# Replacements in a nanobody against a RelE/StbE family toxin

The target was the type II toxin-antitoxin system mRNA interferase toxin, RelE/StbE family, from Candidatus Bathyarchaeota archaeon.

Target sequence: MWRIIITTTFKQRYKQLNGTLIERVDEATRTLTEAENPLRLGEPKKGRLRGAYGYPISRACRILYTLDWDEQTIHLLRVCAHKQVYR

Starting nanobody, numbered sequentially along the chain: QVQLVESGGGSVQPGGSLRLSCVVSGYTDSPKFVGWFRQVPGKGLEWVSGIVTLLNITYYADSVKGRFTISQDNAKNTVYLQMNSLKPEDTAMYYCAALKKAPKKSPDYDYWGKGTQVTVSS

A model of the two together, with the target as the first chain:
Amino acid sequence: MWRIIITTTFKQRYKQLNGTLIERVDEATRTLTEAENPLRLGEPKKGRLRGAYGYPISRACRILYTLDWDEQTIHLLRVCAHKQVYR
Amino acid sequence: QVQLVESGGGSVQPGGSLRLSCVVSGYTDSPKFVGWFRQVPGKGLEWVSGIVTLLNITYYADSVKGRFTISQDNAKNTVYLQMNSLKPEDTAMYYCAALKKAPKKSPDYDYWGKGTQVTVSS
């Protein structure tokens, strides 16, 4: 139903995800594309991100997205901006 | 049953181009990831490229980056591999393969095509 456009940032972060998070992101993306109003599935952002929504993937990982109603398109802006324990 | 049919192979001179197609047919869910593998007789399968079909996220082996482009036409259930600047070392049997789960480069994919031959020689 909805078309998907991703940003370069989303693509780069997606490629760094482990398999479990990738599966959750793929399922979440499908859920968003099949919804009549994907904004009802996310939490609205404030401040500089106003107009964007966050769809939960895990406790510390979200998909940041916006909608273009005229083009019936979901823009996936970012996924999982937090750091796990790395060295 | 999901079936994969490759086409577009052939013979070409070094520096030439070919476009491979992989038509995915079946009456179940579309695969989440489609990959291309290649094999030289007597050697193992080498992963070449892959695409996350819903997100249109593309992956390439280092040996083909900048020369090969994977793409798709979801209306035709078809994945393409545009191969430019072909080299003799690209000569192989090319297979498309499909996964219903997350992307991977190992060859344990759920569905496989029968392959299409690509030959690059002067």

All structures and binding outcomes here were computed rather than measured, so each should be read as a prediction.

## Glutamate in place of Tyr59, serine in place of Pro103

The first candidate changed the nanobody's Tyr59, in CDR2, which lay against target Lys15, and Pro103, in CDR3, which touched target Ile22. By the model, it was far less likely to bind than the starting design, which remained the baseline. No reliable complex emerged. Trading two rings for polar groups probably removed useful packing, though neither replacement could be blamed alone.

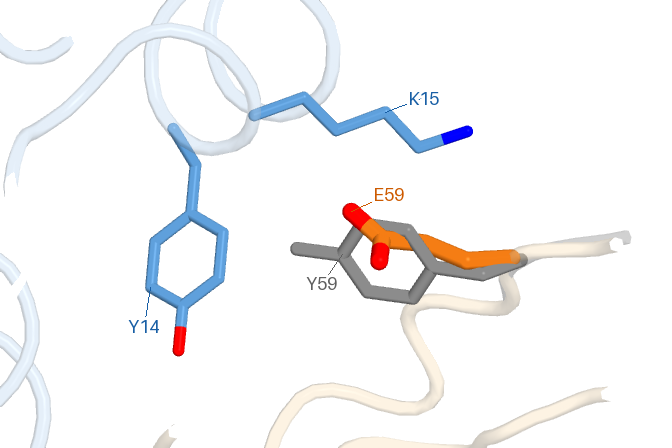
Glutamate (orange) in place of Tyr59 (gray), with target Tyr14 and Lys15 in blue. Dashes in these pictures mark polar contacts in a single prediction; the description keeps to bonds found in a majority of the models.

## Arginine in place of Leu55, alanine in place of Ile57

Both replacements fell in CDR2, where Leu55 contacted target Tyr14 and Thr29, and Ile57 contacted target Ile6, Tyr14 and Lys15. The model judged binding much less likely and could not place the nanobody with confidence. A charge at one position and a shortened side chain at the other plausibly broke up the hydrophobic cluster around target Tyr14.

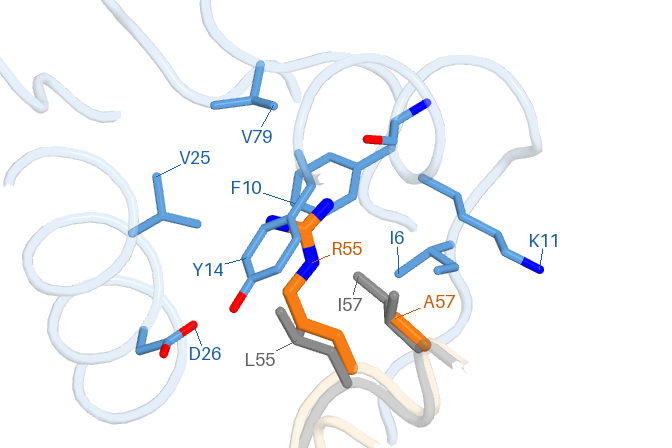
Arginine in place of Leu55 and alanine in place of Ile57, overlaid on the baseline pose near target Ile6, Phe10, Tyr14 and Asp26.

## Serine in place of Leu54, valine in place of Ile57

This candidate shortened two CDR2 side chains: Leu54, which rested on target Thr29 and Arg30, and Ile57, which met target Ile6, Tyr14 and Lys15. Its predicted chance of binding fell sharply. There was no trustworthy pose to inspect, but lost nonpolar surface was a reasonable explanation.

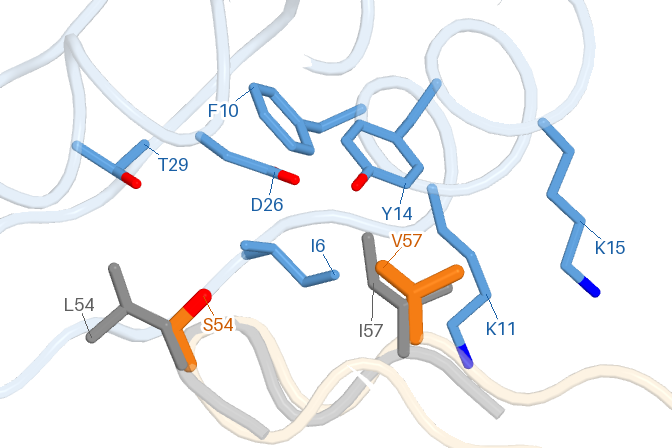
Serine in place of Leu54 and valine in place of Ile57, with target Ile6, Tyr14, Lys15 and Thr29.

## Tyrosine in place of Leu55

A single replacement put tyrosine where the nanobody's Leu55 had touched target Tyr14 and Thr29. The candidate was more likely to bind, by the model, and became the baseline.

Tyr55 kept both partners and reached the target's Ile6, Phe10, Asp26 and Leu76, spanning helix and strand residues. It also made hydrogen bonds to target Asp26, Thr29 and the backbone of Val25. Nearby, binder Leu54 exchanged target Arg30 for Asp26, and binder Ile57 picked up target Lys11. The ring apparently filled a largely nonpolar pocket better than leucine had, while its hydroxyl found polar partners.

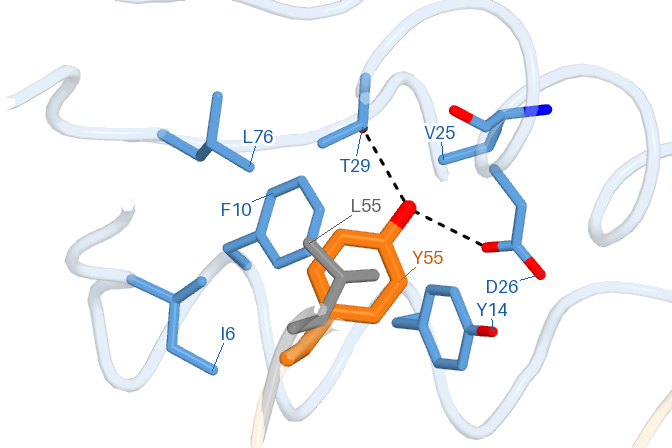
Tyrosine in place of Leu55, among target Ile6, Phe10, Tyr14, Val25, Asp26, Thr29 and Leu76.

## Isoleucine in place of Leu54, arginine in place of Tyr55

In the new baseline, binder Leu54 lay against target Ile4, Asp26 and Thr29, beside the pocket holding Tyr55. Replacing both made binding far less likely in the model, and left no convincing arrangement of the chains. Burying arginine's charge near target Phe10 and Leu76 was probably costly, although isoleucine's different branching may have contributed.

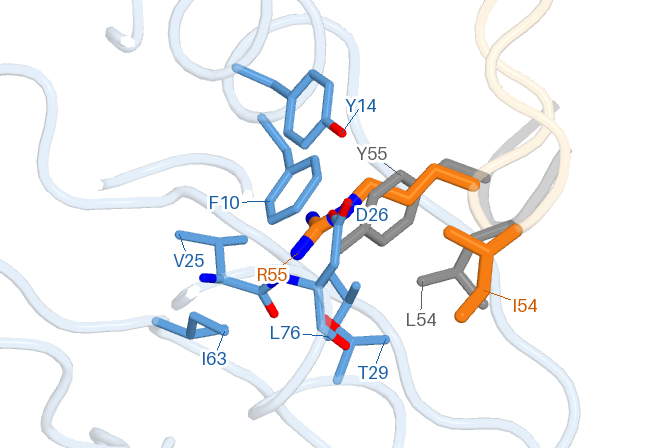
Isoleucine in place of Leu54 and arginine in place of Tyr55, overlaid on the baseline pose near target Phe10, Tyr14, Asp26 and Leu76.

## Phenylalanine in place of Tyr55, methionine in place of Pro103

These replacements removed the binder's Tyr55 hydroxyl, a partner for target Val25, Asp26 and Thr29, and the Pro103 ring that met target Ile22. The model rated the candidate less likely to bind. Phe55 still occupied the pocket but made no hydrogen bonds, and Met103 found no lasting contact. Either loss could have accounted for the decline.

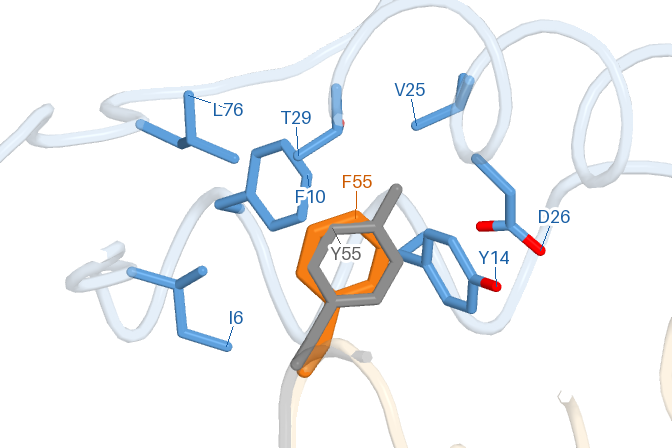
Phenylalanine in place of Tyr55, with target Phe10, Tyr14, Val25, Asp26 and Thr29.

## Arginine in place of Thr58

Arginine went into CDR2 at Thr58, whose backbone was hydrogen-bonded to target Lys15. Binding became less likely, by the model. Arg58 kept that bond, so the contacts did not explain the result. An extra positive charge near target Lys11 and Lys15 may have been unfavorable.

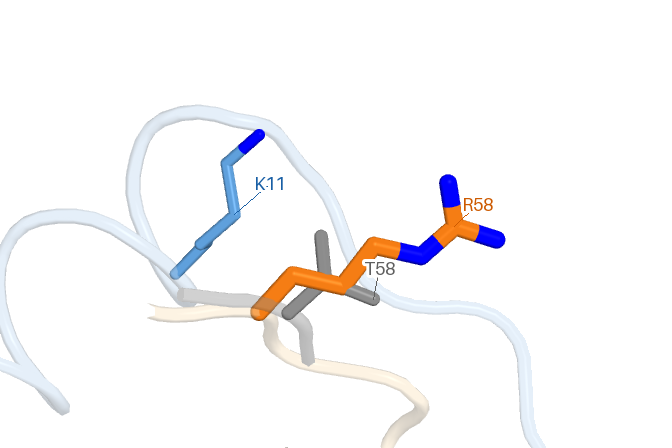
Arginine in place of Thr58, with target Lys11.

## Proline in place of Ile57

Binder Ile57, now touching target Ile6, Lys11, Tyr14 and Lys15, gave way to proline. This candidate came out much less likely to bind, with no dependable modeled pose. Proline lacks isoleucine's reach and restricts the backbone, so it may have both lost packing and distorted CDR2.

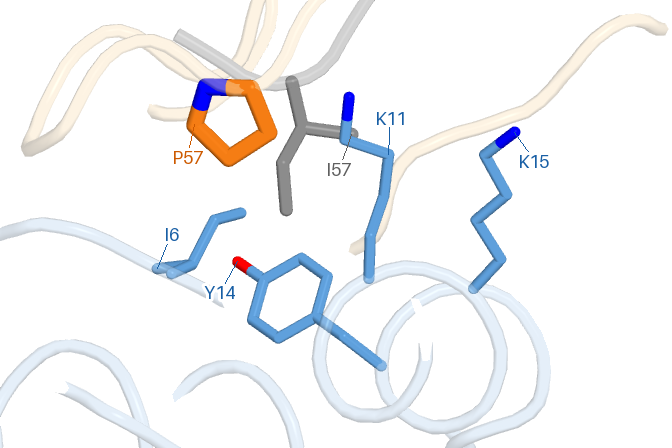
Proline in place of Ile57, with target Ile6, Lys11, Tyr14 and Lys15.

## Histidine in place of Tyr55, methionine in place of Pro103

The changes again fell on binder Tyr55, in the pocket beside target Phe10 and Tyr14, and binder Pro103, against target Ile22. The computed likelihood of binding dropped steeply, and the nanobody's position became uncertain. Since the phenylalanine candidate had carried the same methionine and suffered less, the smaller, more polar histidine seemed the poorer match for the pocket.

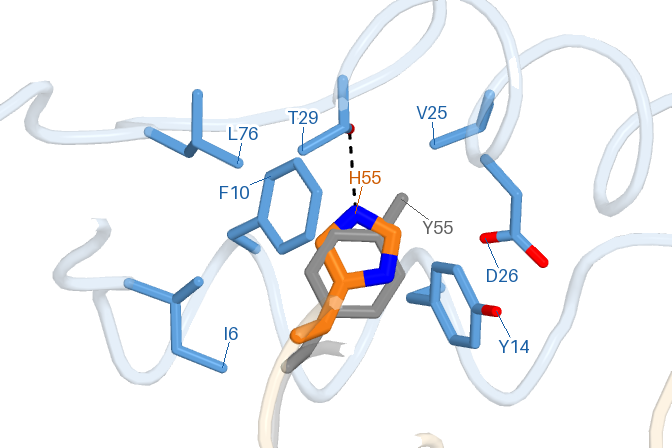
Histidine in place of Tyr55, with target Ile6, Phe10, Tyr14, Asp26 and Leu76.

## Tyrosine in place of Leu54, glycine in place of Ala102

Binder Leu54 had contacted target Ile4, Asp26 and Thr29, while Ala102, in CDR3, had touched target Ile22 and made a backbone hydrogen bond to Glu23. With both replaced, the model found binding less likely. Tyr54 kept only target Ile4 and Thr29, Gly102 merely grazed its former partners, and Tyr55 lost target Leu76. The bulkier ring may have shifted its neighbor, or glycine may have loosened CDR3.

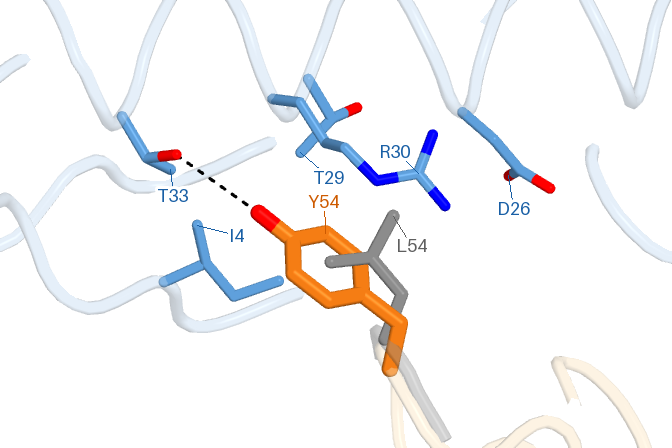
Tyrosine in place of Leu54, with target Ile4, Asp26, Thr29 and Arg30.

## Asparagine in place of Lys100, threonine in place of Ser106

Neither of these CDR3 residues had made persistent contact with the target. Together, the replacements made the nanobody more likely to bind, by the model, and both joined Tyr55 in the baseline. Asn100 and Thr106 had no consistent target partners either, so direct contacts offered no explanation. The pair may have favored a useful loop shape, or removing a positive charge may have helped against this basic target.

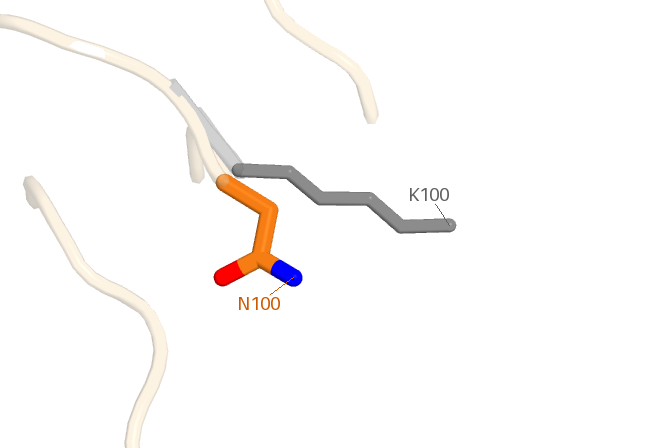
Asparagine in place of Lys100, with no target residue close enough to show.

## Valine in place of Ile57

This time valine was tried alone at binder Ile57, which lay against target Ile6, Lys11, Tyr14 and Lys15. The model considered the candidate far less likely to bind. Val57 retained the helical partners but no longer reached target Ile6 on the strand, suggesting that isoleucine's one extra carbon bridged an important gap.

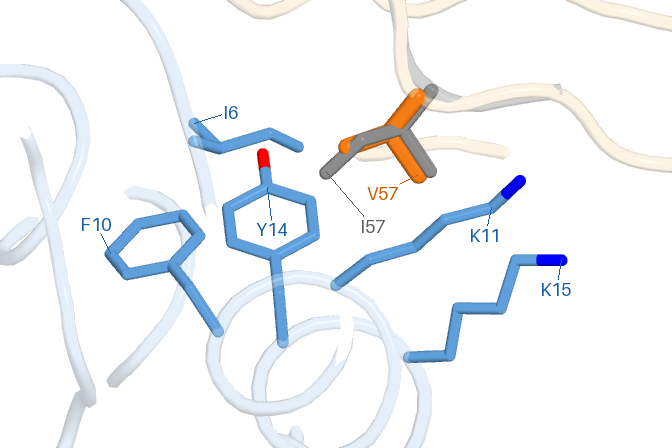
Valine in place of Ile57, with target Ile6, Lys11, Tyr14 and Lys15.

## Aspartate in place of Pro103

Aspartate alone replaced the CDR3 proline that rested on target Ile22. Predicted binding became much less likely. Asp103 held no stable contact with the target. A carboxylate is a poor partner for isoleucine, and, as with methionine earlier, the loop probably missed proline's compact shape and rigidity.

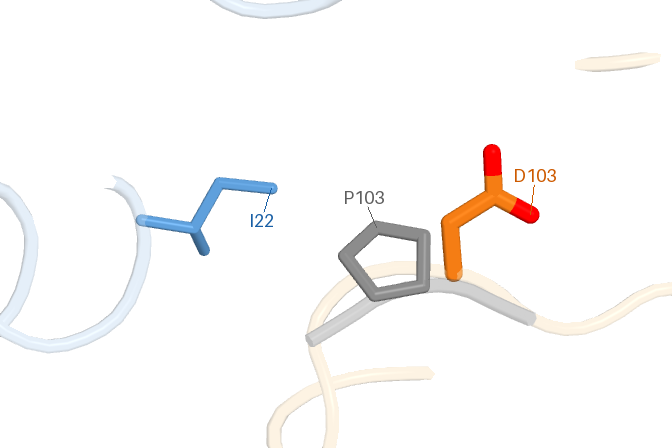
Aspartate in place of Pro103, with target Ile22.

## Histidine in place of Lys32, alanine in place of Pro103

Lys32, in CDR1, had formed a salt bridge with target Glu23, and binder Pro103 had covered target Ile22. Changing both left the nanobody far less likely to bind in the model. His32 made hydrogen bonds to target Tyr14 and Asp26 instead of the salt bridge, while Ala103 had no regular partner. The new bonds apparently could not offset the combined losses.

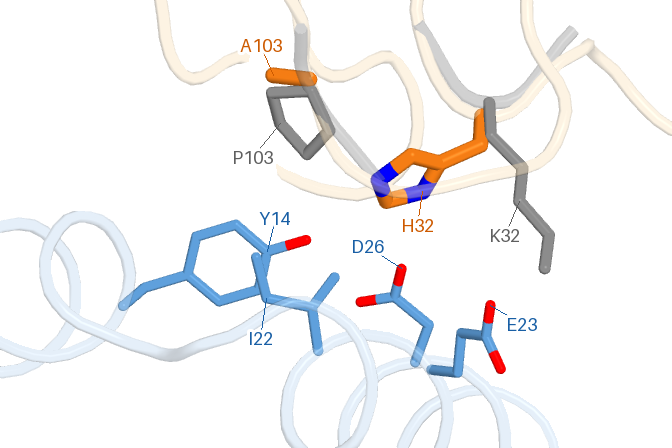
Histidine in place of Lys32 and alanine in place of Pro103, with target Tyr14, Ile22, Glu23 and Asp26.

## Leucine in place of Tyr55

This candidate restored the original leucine where binder Tyr55 filled the pocket and hydrogen-bonded to target Asp26 and Thr29. It was less likely to bind, by the model. Leu55 touched only target Tyr14 and Thr29, and binder Leu54 lost target Asp26. The reversal supported the idea that tyrosine's reach and hydrogen bonds still mattered with the altered CDR3.

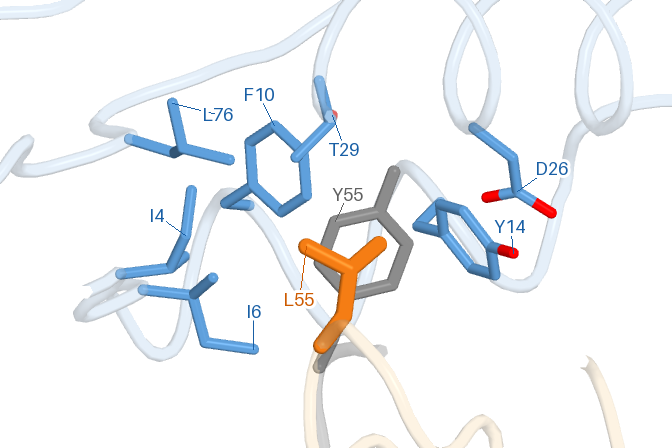
Leucine in place of Tyr55, with target Ile6, Phe10, Tyr14, Asp26 and Thr29.

## Tyrosine in place of Ile57, proline in place of Ala102

Binder Ile57 sat between target Ile6 and the helix carrying Tyr14. Binder Ala102 touched target Gly19 and Ile22, with its backbone bonded to Glu23. The model gave the double replacement a much lower chance of binding and settled on no clear pose. Tyrosine may have been too bulky, while proline may have disturbed the backbone hydrogen bond.

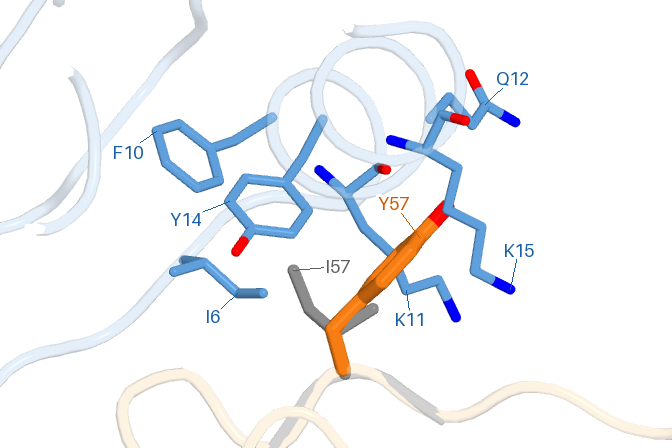
Tyrosine in place of Ile57, overlaid on the baseline pose near target Ile6, Lys11, Tyr14 and Lys15.

## Valine in place of Tyr55, tryptophan in place of Ile57

The two CDR2 residues changed here had shared target Ile6 and Tyr14 as partners. Binding was far less likely, according to the model, and the complex was too uncertain to interpret. Valine probably left the pocket underfilled, while tryptophan may have crowded a site suited to isoleucine.

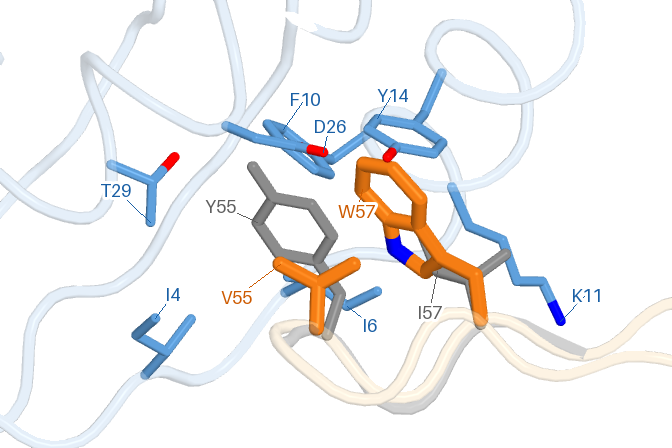
Valine in place of Tyr55 and tryptophan in place of Ile57, overlaid on the baseline pose near target Ile6, Phe10, Tyr14 and Thr29.

## Isoleucine in place of Asp29, lysine in place of Tyr59

Asp29, in CDR1, had only brushed target Arg30, whereas binder Tyr59 had lain against target Lys15. By the model, this candidate was much less likely to bind. Ile29 found no lasting partner, and Lys59 scarcely met target Lys15. Binder Thr58 also lost its backbone bond to that lysine, and Pro103 lost target Ile22. Repulsion between the lysines may have unsettled the interface, though neither replacement was tested alone.

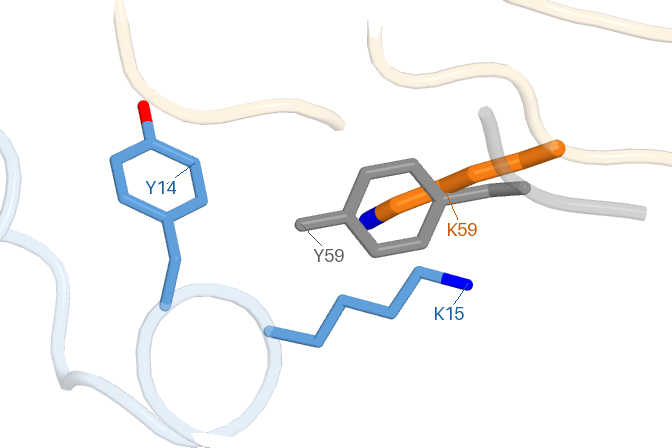
Lysine in place of Tyr59, with target Tyr14 and Lys15.

## Tyrosine in place of Leu55, asparagine in place of Lys100, threonine in place of Ser106

The best design overall carried these three replacements. The model rated it far more likely to bind than the starting nanobody, with moderate confidence in its interface.

Final sequence: QVQLVESGGGSVQPGGSLRLSCVVSGYTDSPKFVGWFRQVPGKGLEWVSGIVTLYNITYYADSVKGRFTISQDNAKNTVYLQMNSLKPEDTAMYYCAALNKAPKKTPDYDYWGKGTQVTVSS

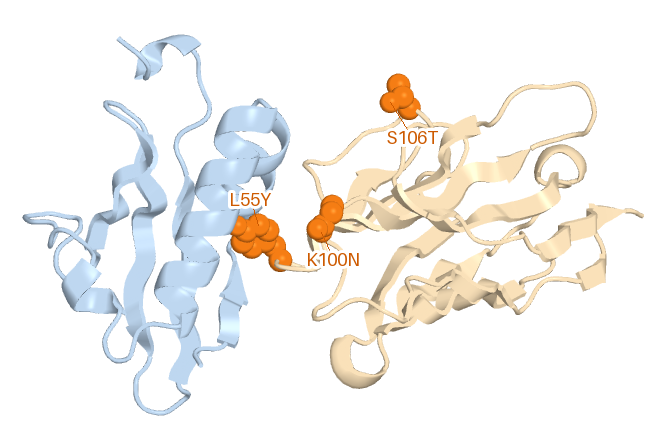
The whole final complex, with the target in pale blue, the nanobody in pale orange and the side chains that differ from the start as orange spheres.

## What the predictions favored against this target

CDR2 carried most of the modeled interface. The predictions favored tyrosine at binder position 55, with a ring to meet target Ile6, Phe10, Tyr14 and Leu76 and a hydroxyl for Asp26 and Thr29. At position 57 they favored isoleucine, which reached target Ile6 where even valine fell short. Around this core, the best design kept nonpolar Val52 against target Tyr14, Leu54 against target Ile4, Asp26 and Thr29, and both the Thr58 backbone and the Tyr59 ring at target Lys15.

A second patch centered on target Ile22 and Glu23. The binder's compact Ala102 and Pro103 covered the isoleucine, while positively charged Lys32 and the Ala102 backbone engaged the glutamate. Of these, only Pro103 was tested alone. Binder Asn100 and Thr106 were favored as a pair, without steady contacts of their own.

The predictions argued against shortening Ile57 or putting proline there, returning position 55 to leucine, and placing arginine at 58 or aspartate at 103. With less certainty, because the replacements came in pairs, they also disfavored charged residues at 55 or 59, large aromatic rings at 57, and glycine or proline at 102.